Our target is a tRNA-specific adenosine deaminase from Actinomycetota: MEHTVKITGEHKDLYRGSFRDTPDEKIMRKALCLAHAAGEKGEIPVGAVIADVNGKTIAEGFNKREESKDPTDHAEIIAIRKASQMLKDWRLSGLTLFVTMEPCTMCAGAIVTSRISRVVFGAFNNKTGSVGSRIDILRDEILNTNIEVVSGVLISECEGVLAKFFADLR

Our starting point is a three-helix minibinder of 83 residues: QMSEEEQEREYQRLKREINRLFSRAERLLRRKGDQRGIRTARRVLRSMNEATREADPDDLEEPIRNLRRYADKLEEIRREAER

Structure prediction before any mutation:
Amino acid sequence: MEHTVKITGEHKDLYRGSFRDTPDEKIMRKALCLAHAAGEKGEIPVGAVIADVNGKTIAEGFNKREESKDPTDHAEIIAIRKASQMLKDWRLSGLTLFVTMEPCTMCAGAIVTSRISRVVFGAFNNKTGSVGSRIDILRDEILNTNIEVVSGVLISECEGVLAKFFADLR
Amino acid sequence: QMSEEEQEREYQRLKREINRLFSRAERLLRRKGDQRGIRTARRVLRSMNEATREADPDDLEEPIRNLRRYADKLEEIRREAER
Repeated sequence: MEHTVKITGEHKDLYRGSFRDTPDEKIMRKALCLAHAAGEKGEIPVGAVIADVNGKTIAEGFNKREESKDPTDHAEIIAIRKASQMLKDWRLSGLTLFVTMEPCTMCAGAIVTSRISRVVFGAFNNKTGSVGSRIDILRDEILNTNIEVVSGVLISECEGVLAKFFADLR
Repeated sequence: QMSEEEQEREYQRLKREINRLFSRAERLLRRKGDQRGIRTARRVLRSMNEATREADPDDLEEPIRNLRRYADKLEEIRREAER
């Protein structure tokens, strides 16, 4: 399933594929497009993609908290719910979750519960980031979690979309 | 000495290696409370990201050398953090 979100304005280069992108970077660019779309709607611009081992997109999500008036409608939660519905299974074993910003505590817990095998994220979340910044729920000896994590993928682009959004709010 | 295909594979491998080295270094630095070290390591990731955006698609020799320097720098940071 091809995703073709058109980007407008001065941020075209942030979402354009770069030559020699790794497979992870290609999918993170899809998540960046979703983050941009969320920002256009006044949501904190976070996007998420769940993909299989071959890089095929299973589900997508972006922040919808303001639109839905639901404090749990984070990009990750929406993507997880859609993936489970698409696959007709609550177990998301073997799948990778890509997200433009480090998951918070709620989303990290959802990742564990869904049995997602691998998480790739871009920007660090120093306030509530729960995959290394504040705490680490995904790789914790007490919780017996050992999910594969790759951080900082397309970090400048992921930071850029957040920075622009908050600068525009003042 | 590397073919175009070998350059492509090495370039992609180095980008993945840098991310893995960063993850280990950052975890160790956080255990020590070394916020300055964390900022330094994150700067290496940003530099890699920016350098790959500027790379000449037809010549990966210099980009590969740059990525090797970034990997070496992160490995240095990791080793110091492990002390």

The binder's first helix runs from the target's Arg20 loop, past Ser151 on a strand, to Phe124 and Arg139. Its second helix faces the target's Ile155, Glu157 and Glu159. Every structure and binding outcome here is computed, and none is measured. Each variant is built on the best design so far, which we call the template.

## Variant 1

We begin with K15E/F22Y/N49Q. The binder's Lys15 forms a salt bridge with target Glu25, its Phe22 rests on target Phe124, and its Asn49 hydrogen-bonds to target Glu157. Applied to the template, these changes are predicted to disfavor binding. No reliable pose emerges. Placing an acid opposite Glu25 is a plausible cause, though we cannot separate the three changes.

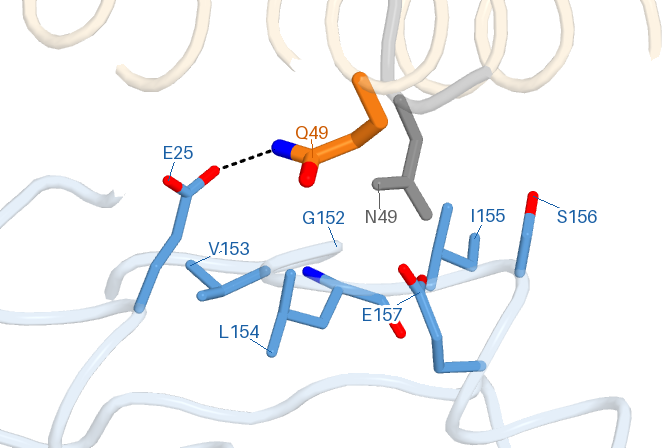
N49Q near Ile155, Ser156 and Glu157, with the old side chain gray, the new one orange and target residues blue. In every panel, a dashed line is a polar contact in that particular model; only those that persist from model to model count as bonds in the text.

## Variant 2

The binder is altered by N19Q/R30P/Y70F. Its Asn19 hydrogen-bonds to the backbone of target Ser151, Arg30 lies against target Gly132 and Ser133, and Tyr70 has no lasting contact. The predicted grip loosens, and the complex becomes too uncertain to read. Proline lacks the backbone NH a helix needs, so it may disturb the first helix.

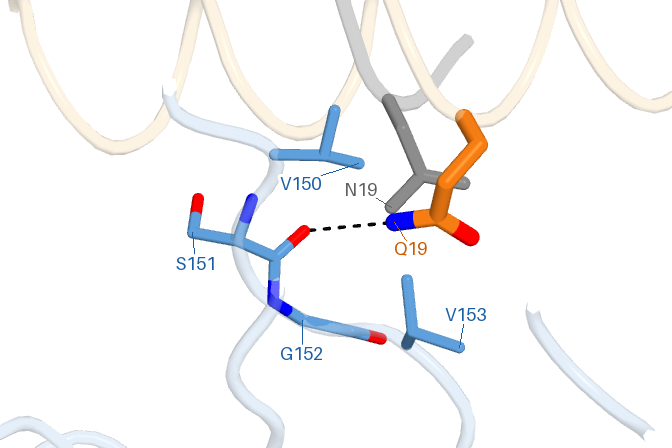
N19Q beside target residues Val150 to Val153.

## Variant 3

Next comes R27E/D56N. Binder Arg27 sits near the like charge of target Arg139, while Asp56, in a loop, makes no steady contact. Predicted association is on par with the template, which we keep. Glu27 forms a salt bridge with Arg139, and Asn56 stays clear of the target. The new charge pair brings no evident gain, perhaps because water competes for both partners.

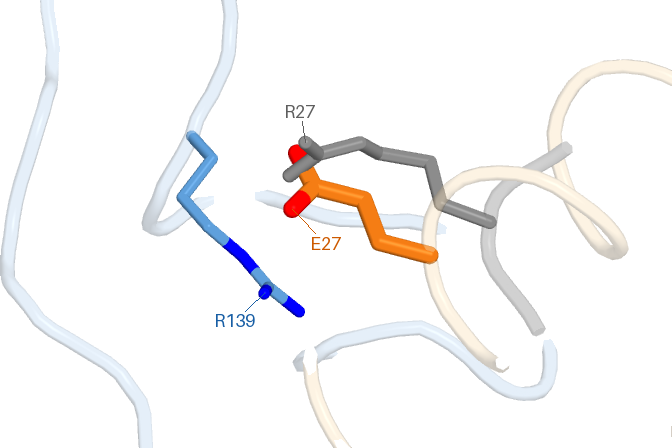
R27E opposite target Arg139.

## Variant 4

R27K/L45I revisits the binder position near target Arg139 and replaces Leu45, which lies against target Gly152 and Ile155. The pair disfavors binding in the model. Lys27 only grazes Arg139, and Ile45 keeps Ile155 but loses Gly152. Isoleucine branches closer to the backbone and may fit less well, although the lysine could also contribute.

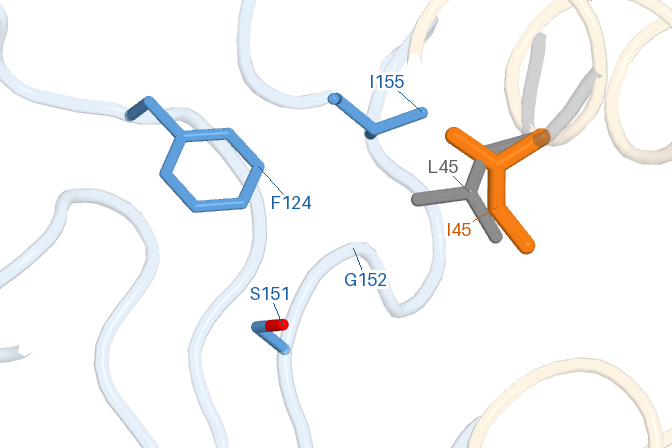
L45I among target Phe124, Gly152 and Ile155.

## Variant 5

With E8M/R42F, we replace binder Glu8, which pairs with target Arg20, and Arg42, which leans on target Phe124. The computed grip weakens, and no dependable pose is found. Methionine cannot form the salt bridge, and a rigid ring may fit poorly where a flexible arginine lay. Either could be responsible.

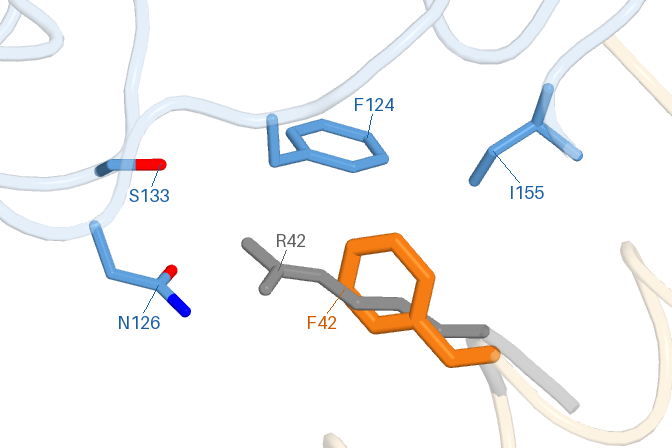
R42F near target Phe124 and Asn126, with the variant laid onto the earlier design's pose.

## Variant 6

Now consider Q7K/N19I/T52V. Binder Gln7 has no regular partner, Asn19 bonds to the backbone of target Ser151, and Thr52 brushes target Ser18. Association is predicted to be favored, and this becomes our template. Ile19 packs against target Val153, while Lys7 and Val52 make no stable contact. That nonpolar pairing is a likely source of the gain, but it is not tested alone.

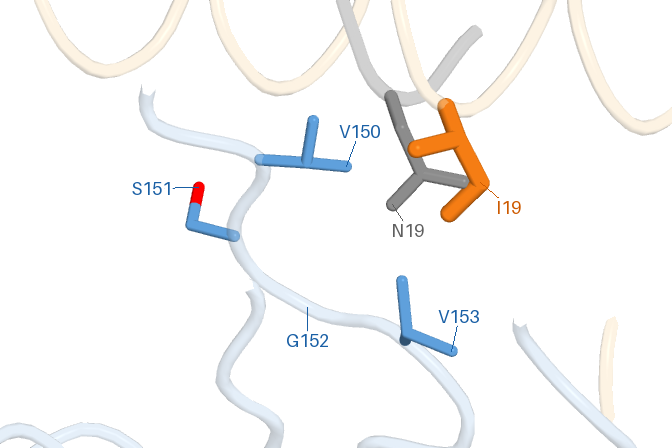
N19I beside target Ser151 and Val153.

## Variant 7

In S23R/R53N, binder Ser23 starts out hydrogen-bonded to target Ser151, including its backbone, and Arg53 just reaches target Glu157. These changes are expected to disfavor binding. Arg23 shifts to target Val149 and Val150, and Asn53 bonds to Glu157. The second helix gains contacts, but binder Ile19 and Phe22 lose their hold on the target's Ser151 to Val153 stretch. The long arginine may push the first helix out of place.

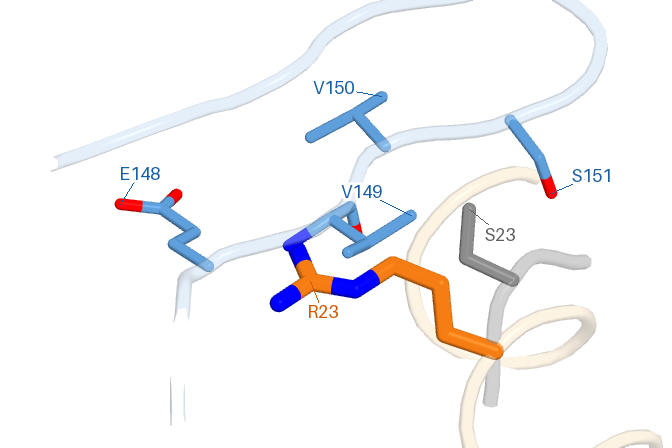
S23R along target residues Glu148 to Ser151.

## Variant 8

The binder next receives Y11F/S23I, at the tyrosine resting on target Arg20 and the serine bonded to target Ser151. Its modelled grip loosens. Phe11 moves to target Phe19, Ile23 lies on target Val150, and the binder's contacts with target Thr22 and Val153 fall away. Both changes remove a hydroxyl, and isoleucine's inability to bond with Ser151 may be part of the cost.

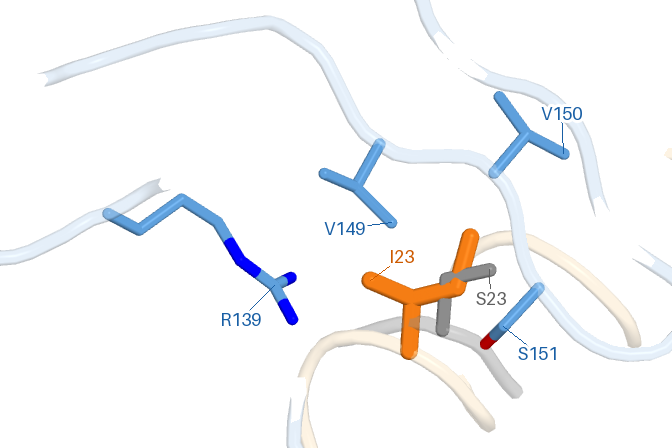
S23I facing target Val149, Val150 and Ser151.

## Variant 9

Y11E/Q12Y/E26V touches both ends of the site. Binder Tyr11 lies on target Arg20, Gln12 bonds to the backbone of target Arg20 and Asp21, and Glu26 rests against target Phe124. Predicted association is strongly disfavored, with no trustworthy pose. Disturbing both ends of the first helix may leave it poorly anchored, but we cannot single out one change.

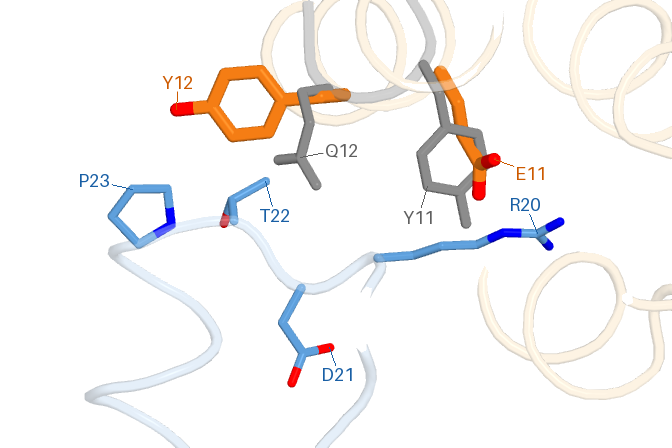
Y11E and Q12Y beside target residues Arg20 to Pro23.

## Variant 10

We turn to S23N/R30M/R78L. Binder Ser23 bonds to target Ser151, Arg30 bonds to the backbone of target Gly132 and Ser133, and Arg78 has no steady partner. Together the changes favor predicted binding, so all three carry forward. Asn23 preserves the hydrogen bonds to Ser151 and adds packing there and on target Val150. Met30 settles against target Phe124 and Gly132, while Leu78 remains off the interface. A compact amide seems to suit the strand, though the methionine may share the credit.

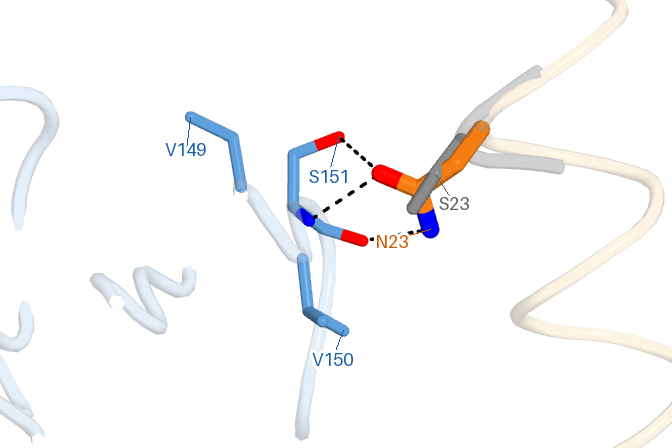
S23N against target Val149, Val150 and Ser151.

## Variant 11

The binder is altered by R46D/D56N. Its Arg46 forms a salt bridge with target Glu159, and the backbone of Asp56 now bonds to target Arg20. The grip is predicted to slacken. Asp46 finds a hydrogen bond to target Ser156 but sits near the like charge of Glu159, and Asn56 only skims Arg20. Trading attraction for repulsion is the likelier cause, since D56N also appears in a neutral variant.

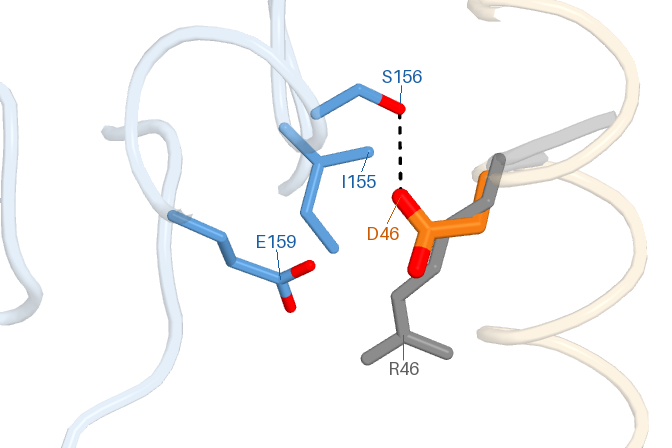
R46D near target Ile155, Ser156 and Glu159.

## Variant 12

Q12M/E50D replaces binder Gln12, which bonds to the backbone of the target's Arg20 loop, and Glu50, which grazes target Ser156. Computed association is favored, giving us a new template. Met12 packs along target Arg20, Asp21 and Thr22, and Asp50 hydrogen-bonds to Ser156. A flexible nonpolar chain may follow this loop well enough to make up for the lost hydrogen bonds, and the shorter acid may also help.

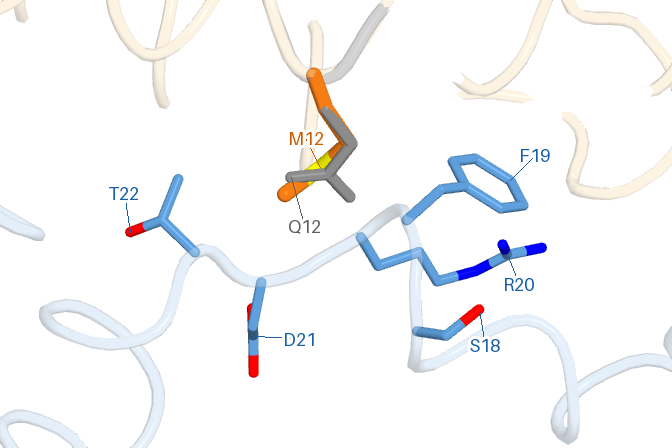
Q12M beside target Arg20, Asp21 and Thr22, with the old binder laid onto the new pose.

## Variant 13

In N23F/E26D/R46N, binder Asn23 starts on target Val150 and Ser151, Glu26 on target Phe124, and Arg46 on target Ile155 and Glu159. These changes strongly disfavor binding in the prediction, and no convincing pose remains. Phenylalanine cannot make the asparagine's hydrogen bonds, aspartate has less reach than glutamate, and asparagine cannot form a salt bridge, so several losses probably add up.

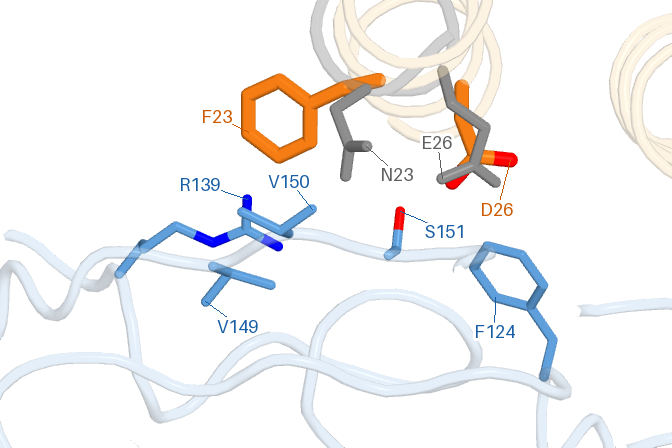
N23F and E26D near target Phe124, Val150 and Ser151.

## Variant 14

With Y11W/D50E, we change the binder's ring on target Arg20 and its acid bonded to target Ser156. The expected grip stays about as it was, and the template stands. Trp11 only brushes target Phe19 and Arg20, and Glu50 loses the hydrogen bond. These lighter contacts do not explain the even result, but they suggest some tolerance at both positions.

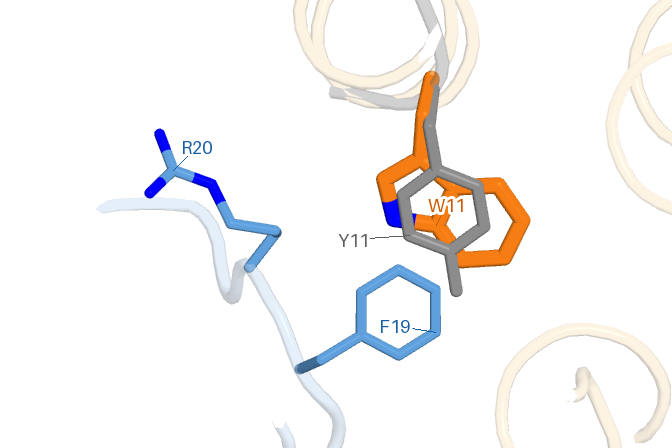
Y11W beside target Phe19 and Arg20.

## Variant 15

I38A/M48Y changes two residues in the binder's second helix, neither in steady contact with the target. Association is predicted to be favored, and both changes are kept. Ala38 makes no lasting contact, and Tyr48 just reaches target Glu25. Elsewhere, binder Glu8 regains its salt bridge with target Arg20, and Met30 shifts from target Gly132 to Ser133, while Met12 and Ile19 each lose a contact. No clear cause emerges, though the helices may settle differently.

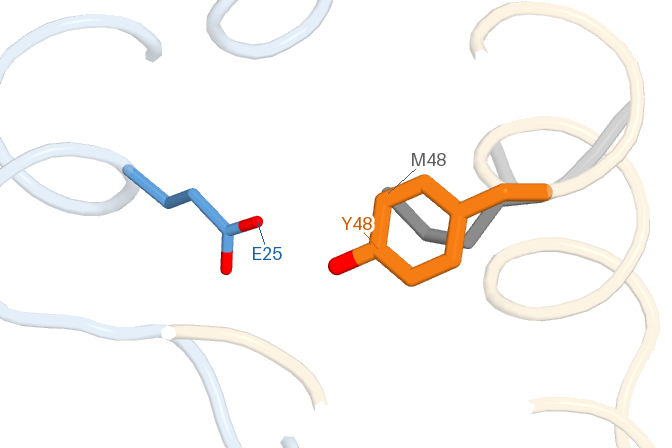
M48Y near target Glu25.

## What this target wants

That last variant is our best design, with a confidently modelled interface and predicted binding far better than at the start: QMSEEEKEREYMRLKREIIRLFNRAERLLMRKGDQRGARTARRVLRSYNDAVREADPDDLEEPIRNLRRYADKLEEILREAER

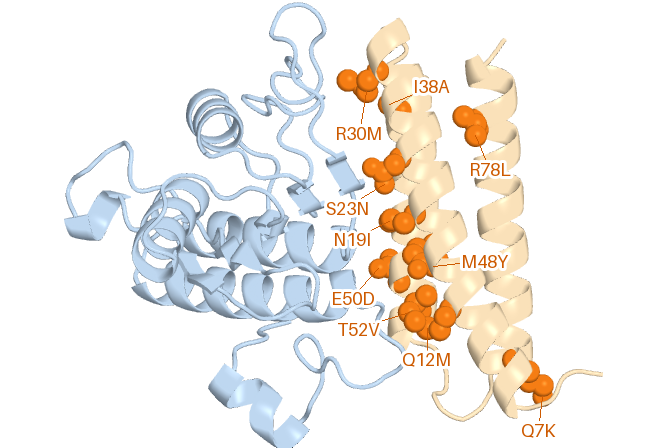
The final complex, with the target pale blue, the binder pale orange and side chains that differ from the start as orange spheres.

Because the changes come in groups, our advice for any one position is an inference. At the target's Arg20 loop, the predictions favor an acid at binder position 8, an aromatic ring at 11 and methionine at 12, with Lys15 opposite target Glu25. In the center they favor a compact hydrogen-bonding residue at 23, preferably asparagine, facing target Ser151. Isoleucine at 19 arrives with a gain, although its contact with target Val153 does not persist.

Around target Phe124, the favored design keeps binder Phe22, Glu26 and Arg42, with Met30 nearby on target Ser133. Its second helix places Leu45 on target Gly152 and Ile155, Arg46 against target Glu159, and Asn49 and Arg53 against target Glu157.

The predictions argue against acids facing target Glu25 or Glu159, long or nonpolar side chains at binder position 23, shortening Glu26, and proline in the first helix. An added salt bridge to target Arg139 shows no predicted benefit, so a new contact alone is not enough to make a better design.